# Editing a nanobody against a *Clostridium perfringens* C40 family peptidase

The target was a C40 family peptidase from *Clostridium perfringens*, possibly a single domain of the full protein.

Target sequence: MGRPYVFGATGPDSFDCSGFTSYVYRNAVGREITRTTYTQINQGRPVSRDQLQPGDLVFTNGVGHVGIYVGGGNMIHAARPGVGVIVGPIYNFSSARRIL

Starting nanobody (VHH) sequence: QVQLVESGGGLVQAGGSLRLSCVVSGSIFSRSILGWYRQAPGKQRELVAAIFTNGNTIYVDSVKGRFTISKDNAKKTVYLQMNSLKPEDTADYFCNLFVLVGRFAFVWGQGTQVTVSS

This is the structural model for those sequences.
């Protein structure tokens, strides 16, 4: 039985994009961040694209998607149903937030 | 300063098993998210499994129940036990070290090829 990308999923069985960022922060640094892209986009302090540092939350397509910046113009993110967690270039940058 | 060295790849028949190892040099092992990724030709590098600093693990759906990530802090080594291998598991497998707190790190090993024949 497969496990699709599920809205509201926070792992470990499946993730949506904001569920992945929330899981990483909780399990790597013990920080709770909010659950949805709509609320994560308001956490921490704003960061311009040219000031991105690894660990920053990166929002693409407005509030449509979120990942974690890992340097070199790349982010780690739960990309979409059936694809899972990948590392790749930032597309359609909208905004960024620094939690740490 | 941090180096990751993978080993344990090779050719195996479908249904077989392999164990990958990744030795990490440097003192940041215990503060790190350790992961295994794979990349087939023409594809993006995808997460296979990760083990977090608190010991919690994640797996991509296609490997759940077949693959197990584990680590040995004393040996600074992360492992991927791969059972019930399928031809679609064929890829280069890369060890990754990821640290969010303190000095950031996002470091790759050189990779080890896994080929699963049918």
């Amino acid at each position: 039985m497969g496990r699709p990308y599920v809205f509201g999923a926070t792992g470990p069985d499946s993730f949506d994009c904001s569920g992945f960022t929330s899981y990483v922060y909780r399990n790597a640094v013990g920080r709770e961040i909010t659950r949805t892209t709509y609320t994560q986009i308001n956490q921490g302090r704003p960061v311009s694209r040219d000031q991105l540092q690894p660990g920053d939350l990166v929002f693409t397509n407005g509030v449509g998607h979120v990942g974690i910046y890992v340097g070199g113009g790349n982010m780690i993110h739960a990309a979409r149903p059936g694809v899972g967690v990948i590392v790749g270039p930032i597309y359609n940058f909208s905004s960024a937030r620094r939690i740490l | 300063q941090v180096q990751l060295v993978e080993s344990g790849g090779g050719l195996v028949q479908a249904g077989g098993s392999l164990r990958l190892s990744c030795v990490v040099s440097g003192s940041i092992f215990s503060r790190s998210i350790l992961g295994w990724y794979r990349q087939a030709p023409g594809k993006q590098r995808e997460l296979v499994a990760a083990i977090f600093t608190n010991g919690n693990t994640i797996y991509v759906d296609s490997v759940k129940g077949r693959f197990t990530i584990s680590k040995d802090n004393a040996k600074k080594t992360v492992y991927l036990q791969m059972n019930s291998l399928k031809p679609e598991d064929t890829a280069d497998y890369f060890c990754n070290l990821f640290v969010l707190v303190g000095r950031f790190a996002f470091v790759w090993g050189q990779g080890t090829q896994v080929t699963v024949s049918s």

The site combined a helical surface, bearing target Tyr23, Val24, Asn27, Ala28 and Val29, with hydrophobic strand residues Val70, Val85 and Val87. Initially, the binder's CDR2 loop lay against the helix, its CDR3 loop reached from the helix end to the strands, and its framework Leu47 made a backbone hydrogen bond with target Val85. All structures and binding effects were model predictions, and experiments might show otherwise.

## Candidate 1

T57N+I58L left predicted binding essentially unchanged, so the starting design was retained. Binder Leu58 rested against target Phe15 and Tyr23, as isoleucine had, although it lost Pro12. Binder position 57 remained peripheral. The two similarly sized aliphatic side chains appeared interchangeable at 58.

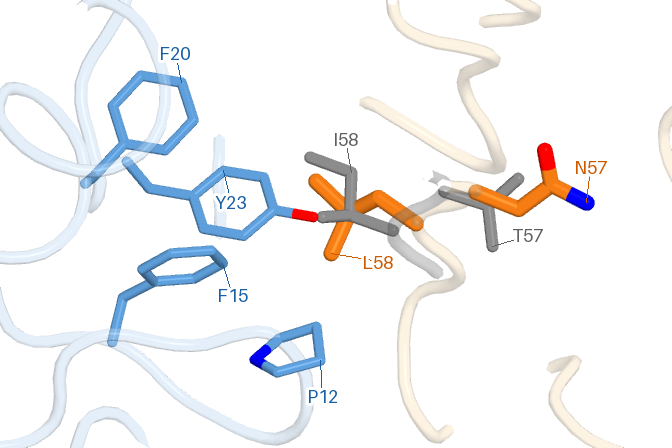
I58L+T57N with target Pro12, Phe15, Phe20 and Tyr23; old side chains are gray, new ones orange and target residues blue. The close-ups each come from a single predicted structure, whose polar contacts are dashed; the text counts only contacts that most of the models share.

## Candidate 2

N54R+I58S weakened the modelled interaction, and no reliable pose emerged. Binder Asn54 had hydrogen-bonded to target Asn27, while binder Ile58 had covered target Pro12, Phe15 and Tyr23. Small, polar serine probably suited that hydrophobic patch poorly, but either edit could have been responsible.

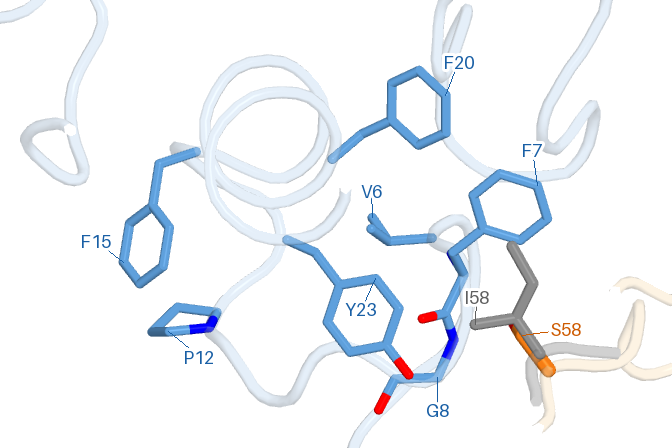
I58S with target Pro12, Phe15 and Tyr23.

## Candidate 3

With I58L+L100M+F104S+F106M, predicted binding was stronger, and this became the best design so far. Where binder Leu100 had met target Val29, the longer, flexible methionine reached target Val24, Tyr25 and Leu100. Binder Met106 preserved packing against target Val70 and Val87 and added a backbone hydrogen bond with Val70. Binder Ser104 gave up most of the phenylalanine's contact, whereas Leu58 now touched target Met1, Arg3 and Phe15. The unedited binder Phe98 gained target Ile68. CDR3 may have settled more closely without two bulky rings, although no edit was isolated.

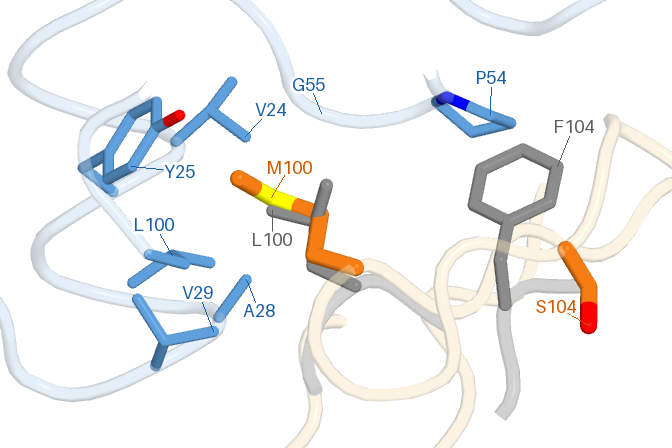
L100M+F104S with target Val24, Tyr25, Val29, Pro54 and Leu100.

## Candidate 4

I33T+N54F+Y59W+F98Y made predicted binding much weaker, and the binder could not be placed reliably. Binder Ile33 had contacted target Ala28, and binder Phe98 target Pro54, Ile68 and Val70. Bringing hydroxyl groups to these nonpolar surfaces may have been costly, as may removing the binder's Asn54 amide.

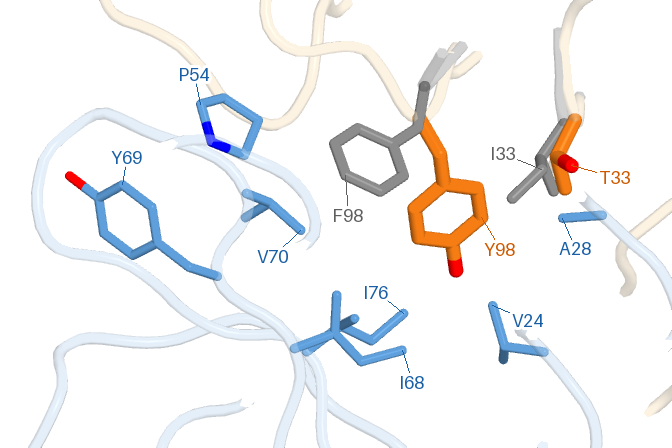
F98Y+I33T, overlaid on the earlier pose, with target Ala28, Pro54, Ile68 and Val70.

## Candidate 5

The modelled interaction became far weaker with L34F+L58T+M100L+M106F. The binder adopted a different pose in which its Thr58 and Leu100 only grazed the target and Phe106 had no stable contact. Binder position 34 stayed outside the interface, so any effect there was presumably indirect. Reversing both methionine edits may have contributed.

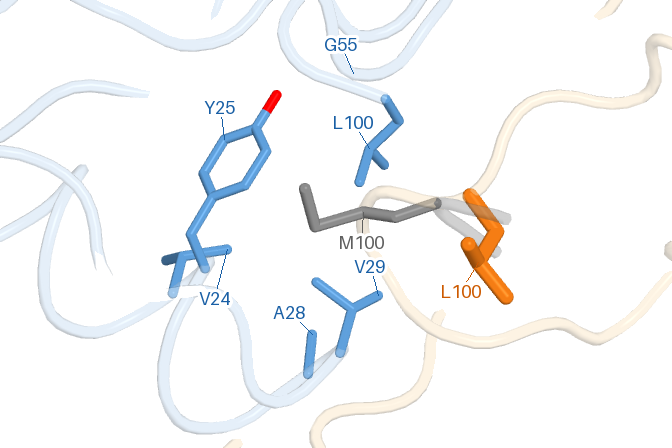
M100L with target Val24, Tyr25, Val29 and Leu100.

## Candidate 6

F52G+T53S+Y59F+R103I greatly weakened predicted binding and left the pose uncertain. Glycine removed the binder ring that had covered target Tyr23, Val24, Asn27 and Ala28. Isoleucine could not reproduce the salt bridge between binder Arg103 and target Asp56. Both losses were plausible causes.

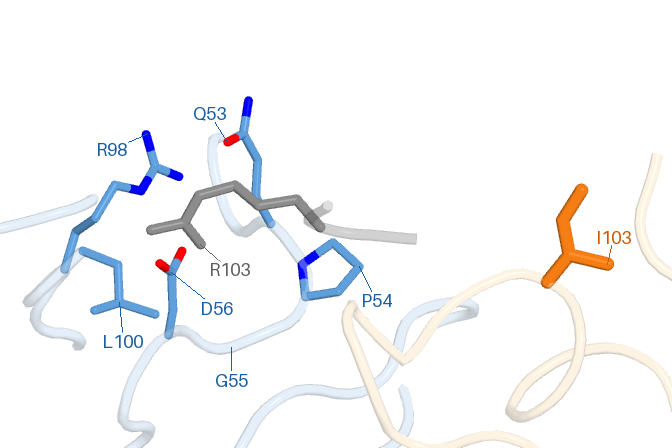
R103I, overlaid on the earlier pose, with target Gln53, Asp56 and Arg98.

## Candidate 7

After T53R+L58S+S104F+M106L, predicted binding was much weaker, with no dependable pose. Binder Thr53 had hydrogen-bonded to the backbone of target Asn27 and Ala28, where a long arginine might fit poorly. Serine again removed hydrophobic bulk from binder position 58. The CDR3 edits could not be judged separately.

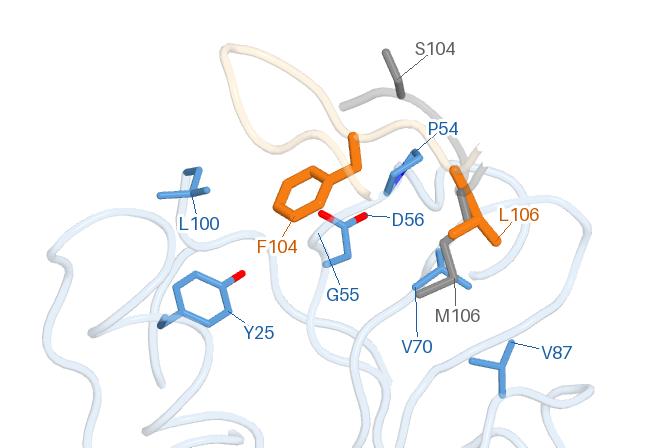
S104F+M106L, overlaid on the earlier pose, with target Pro54, Val70 and Val87.

## Candidate 8

F52Q+M100Y+R103D+M106V produced a far weaker modelled interaction and no trustworthy pose. Three of the binder's packing residues changed together, and its Arg103 gave way to an opposite charge. Aspartate might have been repelled by target Asp56, despite the nearby positive charge of target Arg98.

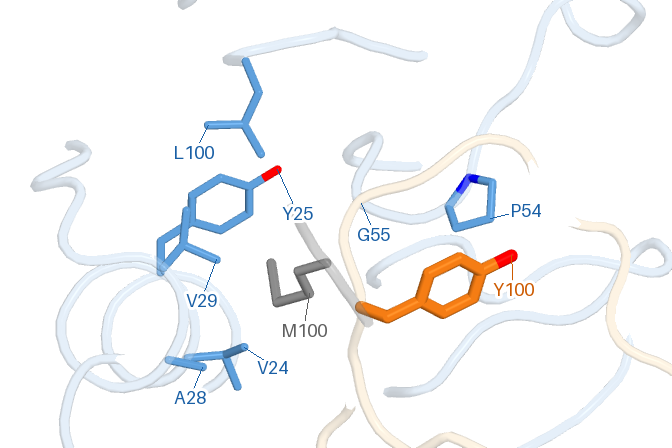
M100Y with target Val24, Tyr25, Val29 and Leu100.

## Candidate 9

Predicted binding was weaker with N56Q+L58F. Binder Gln56, one methylene longer than asparagine, still touched target Asn27 but lost the hydrogen bond. Binder Phe58 kept target Phe15 and exchanged Met1 and Arg3 for Tyr23 and Val85, while binder Val101 lost target Val29. The new aromatic packing apparently did not offset these losses.

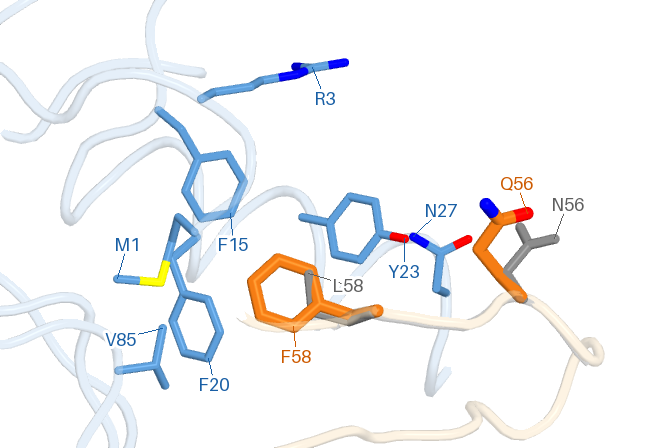
L58F+N56Q with target Phe15, Tyr23, Asn27 and Val85.

## Candidate 10

F52T+N54F+V101W+S104F sharply weakened the modelled interaction, leaving the binder's placement unresolved. Two of its contacts with the target helix, the Phe52 ring and the Asn54 amide, were removed while CDR3 gained two large aromatics. Lost contacts, crowding or both could have explained the result.

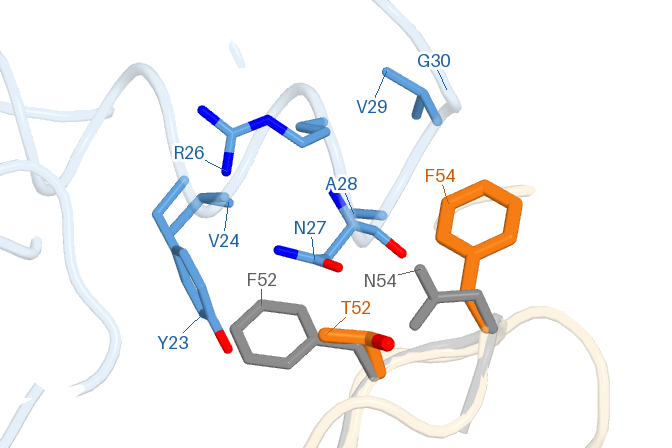
F52T+N54F, overlaid on the earlier pose, with target Tyr23, Val24, Asn27 and Ala28.

## Candidate 11

T57Y+V99N strengthened predicted binding, and both edits were carried forward. Binder Tyr57 retained threonine's backbone hydrogen bond to target Tyr23 and added packing against target Arg3, whose long side chain can lie along an aromatic ring. Elsewhere, binder Met100 exchanged target Leu100 for Val29, binder Arg103 hydrogen-bonded to target Gln53, and binder Met106 reached target Ile76. Binder position 99 made no lasting contact before or after, although an indirect effect on CDR3 remained possible.

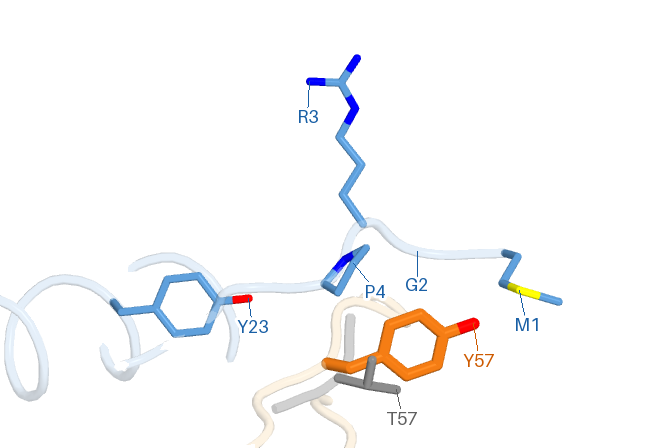
T57Y with target Arg3, Pro4 and Tyr23.

## Candidate 12

N54S+L58F+Y59P+R103Y gave much weaker predicted binding than the best design so far. Binder Ser54 still hydrogen-bonded to target Asn27, but binder Tyr103 lacked arginine's salt bridge to target Asp56 and hydrogen bond to target Gln53. The pose shifted, and binder residues 58, 100 and 106 lost target Phe7, Val29 and Ile76, respectively. Proline may also have strained the binder backbone.

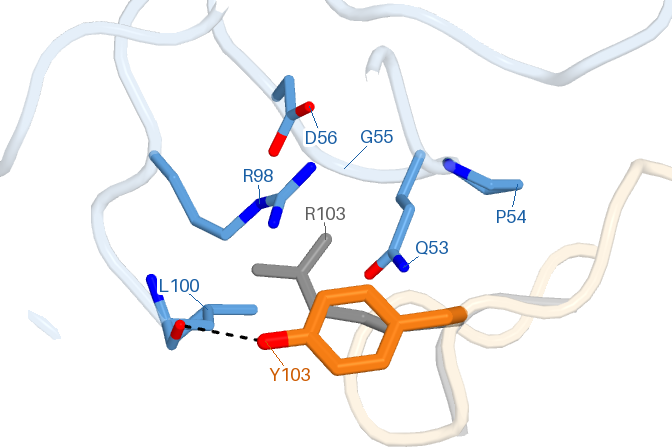
R103Y with target Gln53, Pro54, Asp56 and Leu100.

## Candidate 13

The modelled interaction grew stronger with V101S+M106L, which became the best design so far. Binder Ser101 only brushed target Val29, against which valine had packed. Binder Leu106 kept its backbone hydrogen bond and packing with target Val70 but lost Ile76 and Val87, and binder Leu58 lost target Phe20. These losses did not explain the gain. A small resettling may have helped, since binder Thr53 now packed against target Ala28 and binder Met100 regained target Leu100.

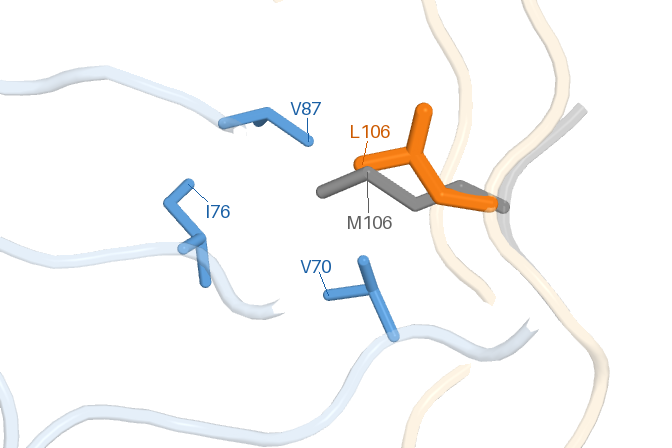
M106L with target Val70, Ile76 and Val87.

## Candidate 14

N54R+G55Y+Y57I+F98M left predicted binding far weaker. In the resulting, different pose, none of the edited CDR2 residues held a stable contact, so their hydrogen bonds to target Asn27, Arg3 and Tyr23 disappeared. Binder Met98 kept target Pro54 and Val70 but, unlike phenylalanine, missed Ile68.

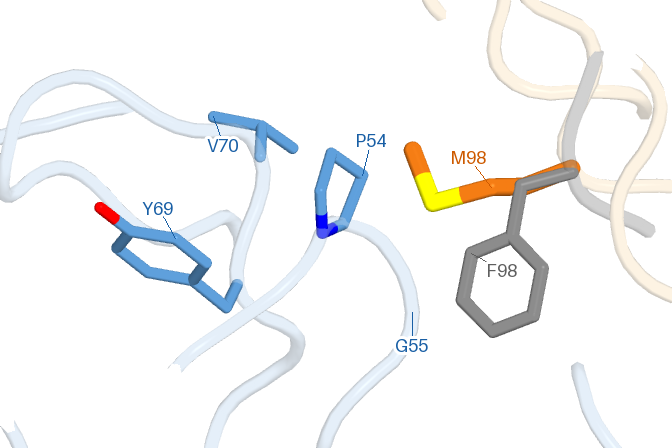
F98M with target Pro54 and Val70, the old binder overlaid on the new pose.

## Candidate 15

With N54W+S101K, the modelled interaction was much weaker and no pose was well defined. Bulky tryptophan was unlikely to reproduce the close pairing of binder Asn54 with target Asn27. Lysine, however, would also have brought a charge near the nonpolar target Val29.

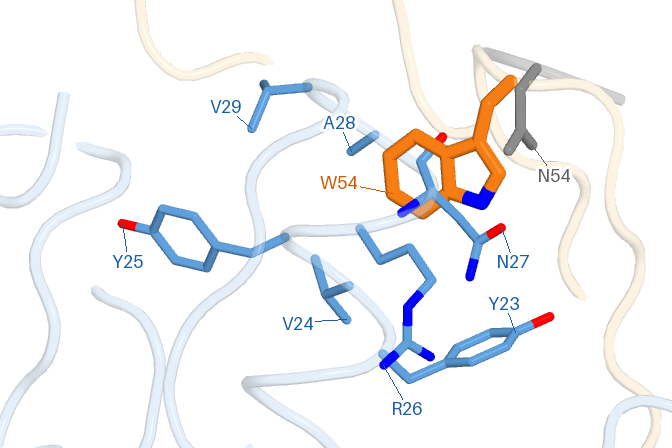
N54W, overlaid on the earlier pose, with target Arg26, Asn27 and Ala28.

## Candidate 16

N54L+G55W+Y57M+S101I weakened predicted binding severely. Binder Ile101 restored packing against target Val29, but the pose shifted and the edited CDR2 positions largely left the surface. Even the unedited binder Thr53 lost its hydrogen bonds to target Asn27 and Ala28, suggesting that the loop's contacts depended on one another.

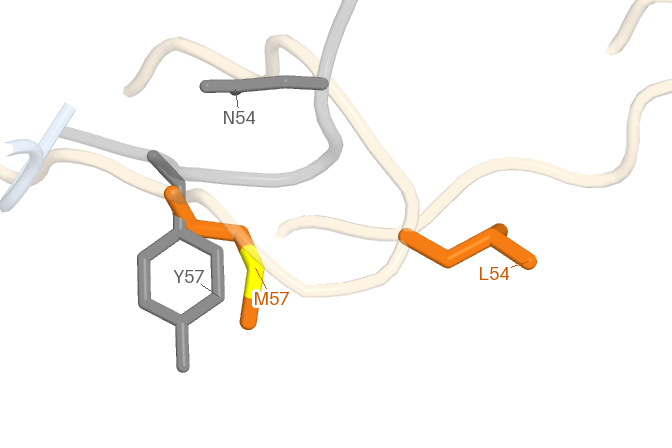
Y57M+N54L, with the old binder overlaid on the new pose.

## Candidate 17

Predicted binding was far weaker after N54S+G55I, and the pose was unreliable. Binder Ser54 had maintained hydrogen bonds to target Asn27 in candidate 12, which cast some suspicion on G55I. Binder Gly55 had scarcely met target Arg3, but may have permitted a turn that branched isoleucine could not adopt.

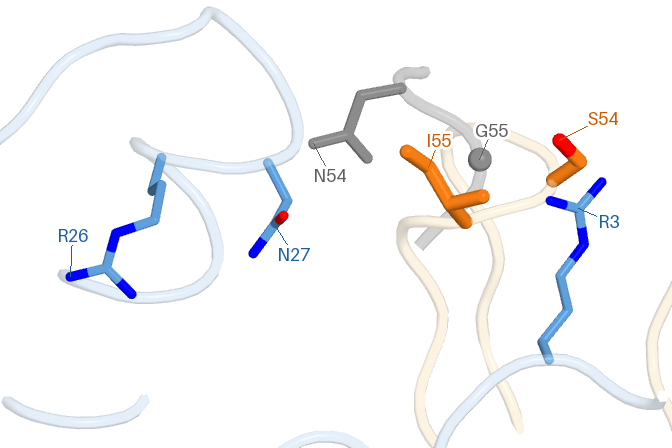
N54S+G55I, overlaid on the earlier pose, with target Arg3, Arg26 and Asn27.

## The final design and what the target favored

Candidate 13 was the best overall, differing from the start by T57Y+I58L+V99N+L100M+V101S+F104S+F106L. Its predicted binding was far stronger than the starting design's, and its interface was modelled with confidence.

Final sequence: QVQLVESGGGLVQAGGSLRLSCVVSGSIFSRSILGWYRQAPGKQRELVAAIFTNGNYLYVDSVKGRFTISKDNAKKTVYLQMNSLKPEDTADYFCNLFNMSGRSALVWGQGTQVTVSS

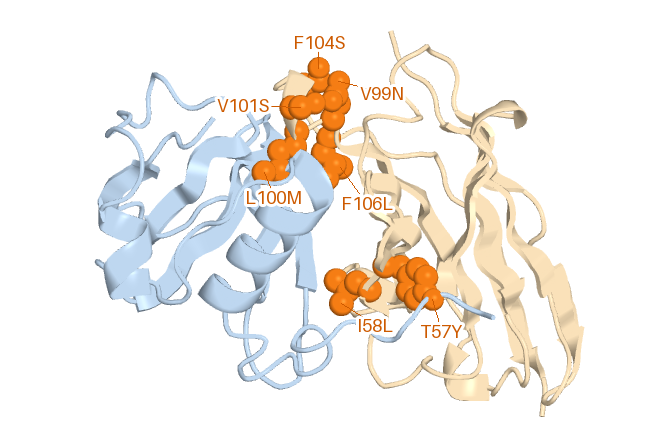
The final complex, with the target pale blue, the binder pale orange and side chains differing from the start as orange spheres.

In the binder's CDR2, the predictions favored aromatics at 52 and 57, covering the target helix and target Arg3 and Pro4, respectively. Between them, the compact polar Thr53, Asn54 and Asn56 formed hydrogen bonds around target Asn27.

In CDR3, they favored nonpolar Phe98 against target Pro54, Ile68 and Val70, a flexible Met100 against the helix, and Arg103 hydrogen-bonding to target Gln53. Leucine or methionine at binder position 106 supported a backbone bond with target Val70, while serine sufficed at binder positions 101 and 104. Binder Ile33 covered target Ala28, and framework Tyr37, Leu47 and Trp108 completed the interface at target Val85 and Val87.

The predictions disfavored candidates that replaced binder Phe52, Thr53, Asn54, Asn56, Phe98 or Arg103, added bulk at Gly55, or put a small polar or aromatic residue at 58. Because edits always came in combination, these preferences were inferences rather than isolated effects.